The starting design is an 87-residue helical minibinder that lays its first helix across a protein-tyrosine-phosphatase from Pseudomonadota, with its second helix and the loop after it supporting one edge of the interface.

Target sequence: MKILFVCTGNICRSPTAEAVARNKAKLLGLSDKFVFDSAGTEDYHLNDRPDPRSIETASKYGVSFDGIKARQINEKDFEKFDLIIAMDKSHQSHLLKIAQNQMQKNKVKLFLEFFKEKNSWNDEIIDPYYKTLDSFDEVFKLISSAVDNFFNKFSSTTN

Starting binder sequence: MKKLTKKEKAIAKYLYGWLTVAREKDFESEEEKLEWIAEFFKEIYEGGYFNFDPDSPEYIAVAAMYKAKQGDREGFEKLYEKLKELI

A model of the two together, with the target as the first chain:
């Protein structure tokens, strides 16, 4: 299963989701069943490292961003990936506009709707860039919890 | 400089993230802090974040981190707030 996470710049939210999902798959012995990647809707940060606040936060939980560099989503990503996961509703709207047919549109999912069974109060991963390291910790924990829920469902379905 | 483009704001936010960690992280030693600051300058070099306009995000961030390297906390904080105002 090939999963692409998408945010604006590919330096904060989407690389965190990629890193957390890849790490969890490794810990569960599922690395051969998944390909995780991330991209941005914009080209602002091409080849940049993830945001150092995200890196600092993830290191507290033993999660590495090794090998992750910012890139922009392209049309071939809609062919390559089985799922294209928007971190917030603005990313979802952008992805739905650039998808060329209904099959590609059906691959577009909102992160918290797809990965977490139910969270009616918040369906978005909010961009923490205006905030302190504590806000990055909250975003990391939310992403990590949602990824845990996904793998729990995956294990139940494949058993 | 009155108004940043979306791309310039995105770069400013990224560089602000580097300054925020330099400001808020509890470094175990001055040596660790200086090594972290060296990683910032490496990122400036590899990312091509060179700009000689004193009011640009790139210039402000480099100047702020240089103040941090010198141990000039007051100078760092002034430039940190200046960068924050651009985003």
């Amino acid at each position: 299963m090939k999963i692409l996470f998408v945010c604006t710049g590919n330096i904060c939210r989407s690389p965190t989701a990629e890193a957390v999902a890849r790490n969890k798959a490794k810990l569960l012995g599922l690395s051969d069943k998944f390909v995780f990647d991330s991209a941005g809707t914009e080209d602002y940060h091409l080849n940049d490292r993830p945001d150092p606040r995200s890196i600092e936060t993830a290191s507290k939980y033993g999660v590495s961003f090794d090998g992750i560099k910012a890139r922009q989503i392209n049309e071939k990503d809609f062919e390559k990936f089985d799922l294209i996961i928007a971190m917030d509703k603005s990313h979802q709207s952008h992805l739905l506009k650039i998808a060329q047919n209904q099959m590609q549109k059906n691959k577009v999912k909102l992160f918290l709707e797809f990965f977490k069974e139910k969270n009616s109060w918040n369906d978005e991963i909010i961009d923490p860039y205006y905030k302190t390291l504590d806000s990055f910790d909250e975003v990391f924990k939310l992403i990590s919890s949602a990824v845990d829920n996904f793998f729990n469902k995956f294990s139940s379905t494949t058993n | 400089m009155k108004k940043l483009t979306k791309k310039e704001k995105a770069i400013a936010k990224y560089l602000y993230g580097w300054l925020t960690v330099a400001r808020e992280k509890d470094f175990e030693s001055e040596e660790e802090k200086l090594e972290w600051i060296a990683e910032f300058f490496k990122e400036i070099y590899e990312g091509g974040y060179f700009n000689f306009d004193p009011d640009s995000p790139e210039y402000i961030a480099v100047a702020a981190m240089y103040k941090a390297k010198q141990g000039d906390r007051e100078g760092f904080e002034k430039l940190y707030e200046k960068l924050k105002e651009l985003i």

Nothing here is measured in a laboratory: the structures are predictions, and each effect is judged by how a model rates the interface.

Near the start of helix 1, the binder's Lys7 and Ala10 rest against target Tyr44. In the middle, binder Tyr14 nestles among target Ile11, His45, Asp48 and Asp51 and hydrogen bonds to the backbone of Arg49. Further along, the binder's Trp18, Thr20 and Val21 cover the target's Pro52 and Arg53, and just past the helix, binder Lys25 pairs with target Glu56. At the edge, binder Glu39, Glu43 and Tyr49 face the target's oppositely charged neighbours Asp48 and Arg49. Each design below is made from, and compared with, the best one so far, the incumbent.

## Design 1: A10G

Binder Ala10, in helix 1, sits against target Tyr44 and makes a backbone hydrogen bond to target His45. Trimming it to glycine is predicted to be deleterious. The hydrogen bond survives, but the contact with Tyr44 goes, and binder Glu43 no longer rests on target Arg49. The methyl group probably serves both packing and helix stability, and glycine is poor at either.

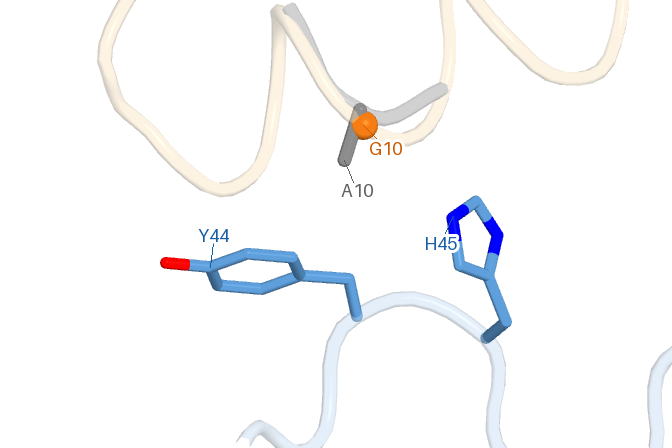
A10G near target Tyr44 and His45, with the old side chain in gray, the new residue in orange and the target's residues in blue. These views use one predicted model apiece and draw its polar contacts as dashes; only those that persist from model to model count as bonds in the text.

## Design 2: W18L and V21Q

Two mutations come together in helix 1, where binder Trp18 lies over target Arg49 and Pro52, and binder Val21 touches target Pro52 and Arg53. The result is far less likely to bind, by the model, which can no longer place the binder with confidence. Shrinking one side chain and making the other polar plausibly breaks up the hydrophobic cover on Pro52, though the blame cannot be divided between them.

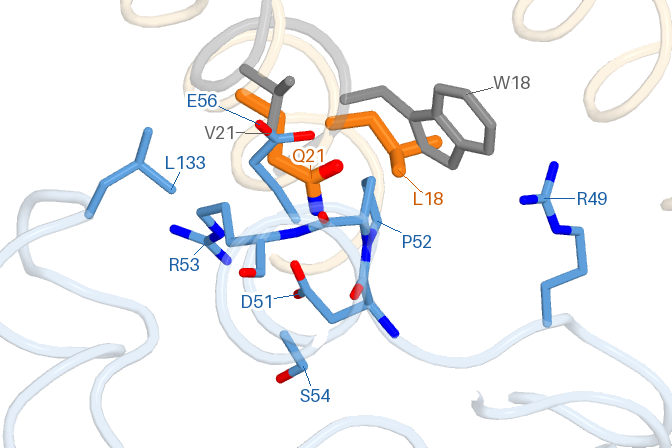
W18L and V21Q, laid onto the earlier design's pose, around target Arg49, Pro52, Arg53 and Glu56.

## Design 3: A10F

This mutation replaces the methyl group of binder Ala10, which meets target Tyr44, with a large aromatic side chain. The design ranks lower than the incumbent. Phe10 keeps contact with Tyr44 and also reaches target Thr8, while binder Glu43 again comes away from target Arg49. With both glycine and phenylalanine losing, the site seems to suit a small side chain that lets the helix sit close.

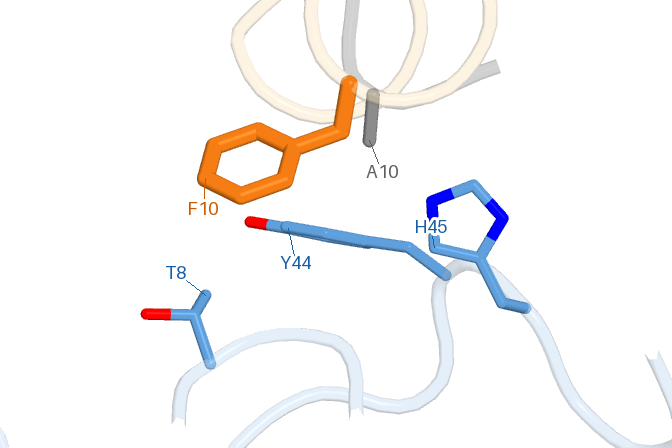
A10F with target Thr8, Tyr44 and His45.

## Design 4: K6R

Binder Lys6, early in helix 1, only grazes target Tyr44. Exchanging it for arginine is predicted to be neutral, so the starting design stays. Arginine makes the same glancing contact, and a conservative change this near the rim presumably has little to act on.

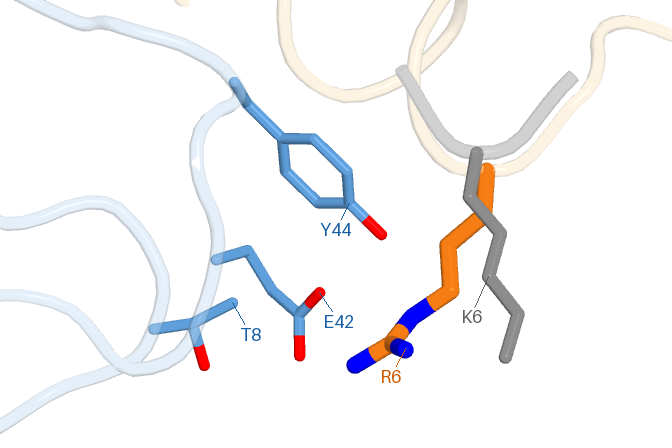
K6R with target Thr8, Glu42 and Tyr44.

## Design 5: K25F

In the loop after helix 1, binder Lys25 lies along target Glu56 and forms a salt bridge with it. With phenylalanine here, the binder is predicted to bind far more weakly. No reliable arrangement of the complex emerges, so there are no new contacts to read. The likely cost is the charge pair, which may pin this end of the helix and which an aromatic ring cannot reproduce.

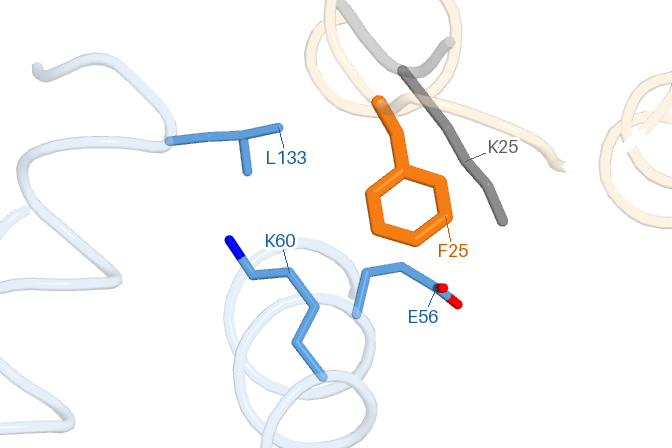
K25F with target Glu56, Lys60 and Leu133.

## Design 6: K13Q and E58T

Binder Lys13 leans from helix 1 onto target Tyr129, whereas binder Glu58, in helix 3, has no consistent partner on the target. Changing them to glutamine and threonine is predicted to be tolerated, without gain, and neither mutation is kept. Gln13 stays against Tyr129 and adds hydrogen bonds to it and to target Tyr130, while Thr58 remains out of contact. The new bonds may only repay the cost of taking those polar groups out of water.

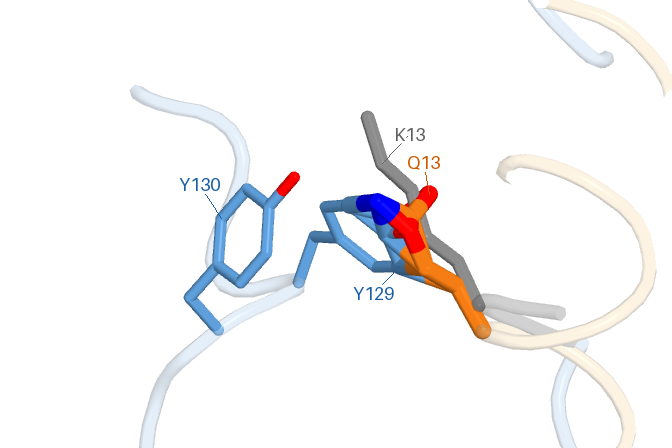
K13Q beside target Tyr129 and Tyr130.

## Design 7: Y16D

Aspartate replaces binder Tyr16, a helix 1 residue that just brushes target Arg53 and Tyr129. The design ranks far lower, and the model finds no trustworthy placement for it. Such light contacts do not explain so large a loss. Aspartate is a poor helix former, and the ring may also support the binder's own fold, so the damage could be indirect.

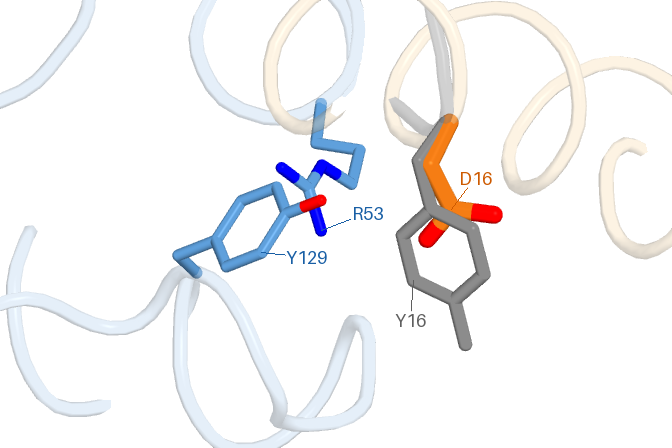
Y16D beside target Arg53 and Tyr129.

## Design 8: K6D

This mutation reverses the charge of binder Lys6, at the fringe of target Tyr44. The ranking is essentially unchanged, and the lysine stays. Asp6 skims Tyr44 much as lysine and arginine do, which suggests that charge matters little here.

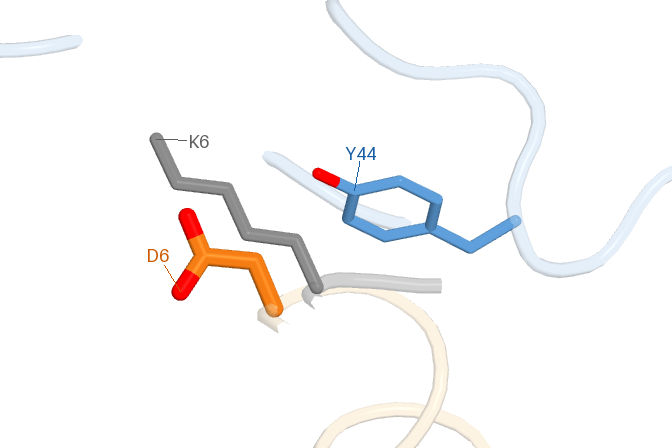
K6D next to target Tyr44.

## Design 9: W18Y

Binder Trp18, which spans target Arg49 and Pro52, becomes the smaller aromatic tyrosine. The mutation is predicted to be beneficial, and this design becomes the incumbent. Tyr18 rests on Pro52 alone, while binder Glu43 gains a salt bridge with Arg49 and is no longer close to the like charge of target Asp48. The smaller ring may keep the proline covered while freeing the arginine to pair with helix 2.

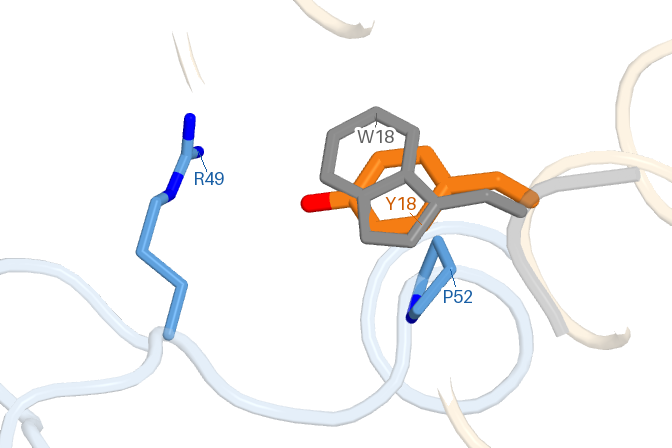
W18Y with target Arg49 and Pro52.

## Design 10: W36L

In the new incumbent, binder Trp36 of helix 2 makes only marginal contact with target Pro52. Leucine in its place leaves the design about as likely to bind, by the model, and is not adopted. Leu36 has no lasting target contact, and binder Glu43 trades its bridge to target Arg49 for proximity to target Asp48. Since that costs nothing evident, the bridge alone is unlikely to explain the gain from W18Y.

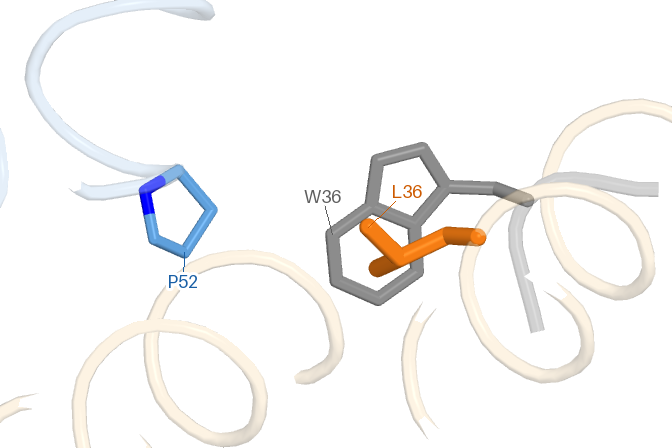
W36L near target Pro52.

## Design 11: Y16N

Binder Tyr16, which now lies against target Tyr130, is changed to asparagine. This is predicted to be damaging. Asn16 loses that contact and scarcely reaches target Arg53. A neutral replacement loses too, so the charge of the earlier aspartate is probably not the whole story. Both residues are short, polar and unfavourable in a helix, and neither supplies the ring's packing surface.

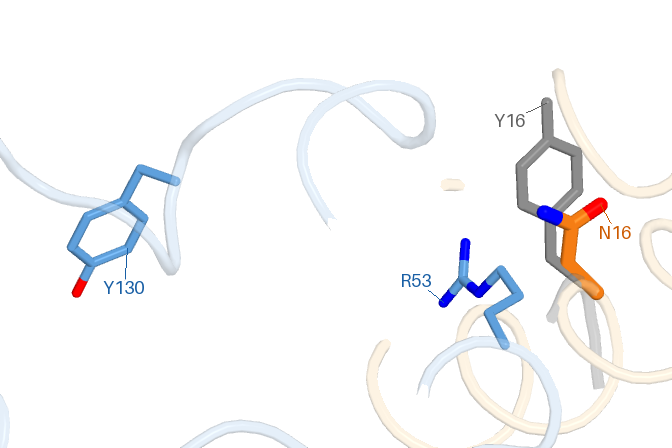
Y16N with target Arg53 and Tyr130.

## Design 12: K13A and G47K

Binder Lys13 now has a backbone hydrogen bond to target Arg53 as well as its contact with target Tyr129, while binder Gly47, in helix 2, has no regular contact with the target. With alanine at 13 and lysine at 47, the design is predicted to bind more tightly, and both mutations are carried forward.

Ala13 retains both interactions. Lys47 forms a salt bridge with target Asp48 and a hydrogen bond to the backbone of target Asn47, although binder Glu43 stops resting on target Arg49. The new charge pair is the tempting explanation, but neither mutation is tested alone, so the credit belongs to the two together.

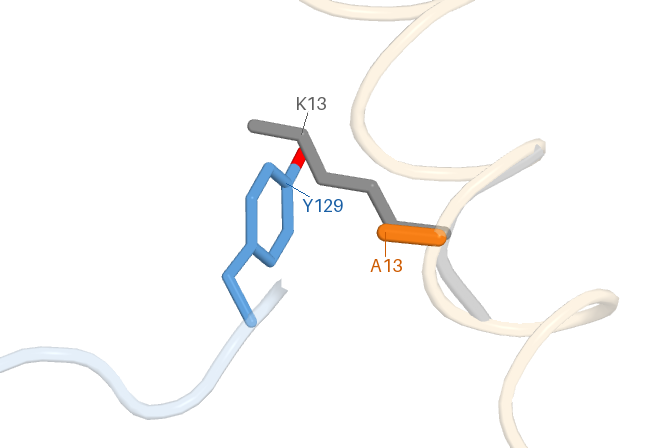
K13A beside target Tyr129.

## Design 13: A13P

Proline replaces the newly installed binder Ala13, which touches target Tyr129 and has the backbone hydrogen bond to target Arg53. By the model, this design is less likely to bind. Pro13 keeps those contacts and adds target Tyr130, and binder Tyr14 gains packing and a backbone hydrogen bond with Tyr129. However, binder Lys7 leaves target Tyr44, and binder Glu43 comes close to target Asp48. Proline lacks the amide hydrogen a helix needs, so distortion of helix 1 probably outweighs the added contacts.

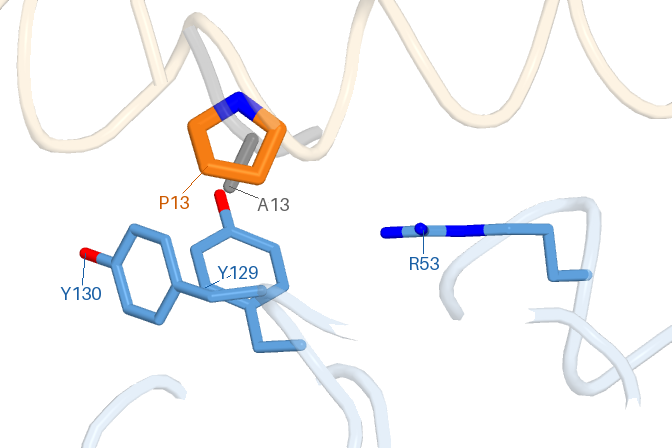
A13P among target Arg53, Tyr129 and Tyr130.

## Design 14: E39D

Binder Glu39, in helix 2, pairs with target Arg49 in the starting design but has no stable target contact in the incumbent. Shortening it to aspartate is predicted to be advantageous, and the mutation is kept. Asp39 restores the salt bridge. Binder Glu43 settles back against Arg49, albeit near target Asp48, and binder Lys47 moves its hydrogen bond from the backbone of target Asn47 to that of Leu46. As the charge is unchanged, the gain likely comes from geometry, with the shorter, less flexible side chain presenting its carboxylate better.

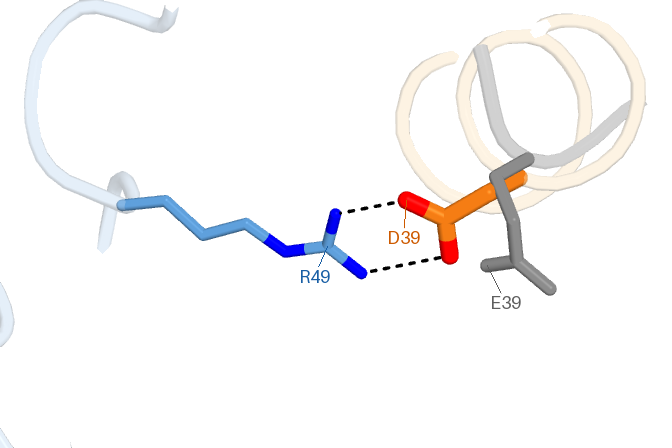
E39D facing target Arg49.

## Design 15: A13N

Binder Ala13, still against target Tyr129 and still with its backbone hydrogen bond to target Arg53, becomes asparagine. The design ranks higher and takes over as the incumbent. Asn13 gives up the Tyr129 contact but keeps the backbone bond and adds a side-chain hydrogen bond to Arg53. The binder's terminal Ile87 also comes to rest on target Lys131. The short amide seems well placed for the arginine, whereas glutamine, tried in an earlier background alongside E58T, bonds to the tyrosines without benefit.

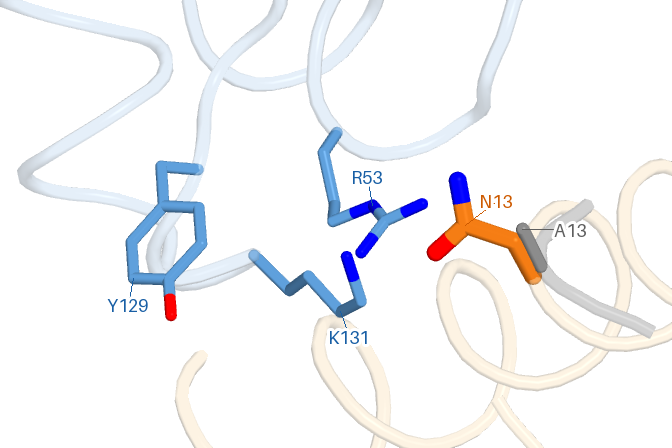
A13N with target Arg53, Tyr129 and Lys131.

## The resulting binder

Design 15 is the best overall. It carries K13N, W18Y, E39D and G47K, ranks far higher than the starting design, and has a confidently predicted interface.

Final binder sequence: MKKLTKKEKAIANYLYGYLTVAREKDFESEEEKLEWIADFFKEIYEKGYFNFDPDSPEYIAVAAMYKAKQGDREGFEKLYEKLKELI

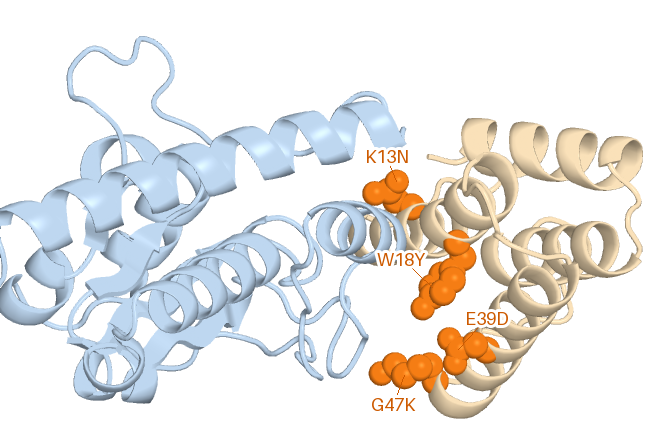
The whole final complex, with the target in pale blue, the binder in pale orange and the side chains that differ from the start as orange spheres.

The predictions favor a helix that packs closely from target Tyr44 to Pro52 and Arg53. On the binder, that means a small alanine at 10, a short amide at 13 to engage Arg53, and an aromatic ring at 16. Tyrosine is preferred to tryptophan at 18, where it covers Pro52 together with hydrophobic Val21. Binder Tyr14 lies at the heart of the interface, although no mutation tests it.

Around this core, the model favors complementary charges: binder Lys25 for target Glu56, binder Asp39 with Glu43 for target Arg49, and probably binder Lys47 for target Asp48. Binder positions 6, 36 and 58 tolerate the changes tried. The predictions argue against glycine or a bulky ring at 10, proline at 13, short polar residues at 16, leucine at 18 combined with glutamine at 21, and trading the positive charge at 25 for an aromatic side chain.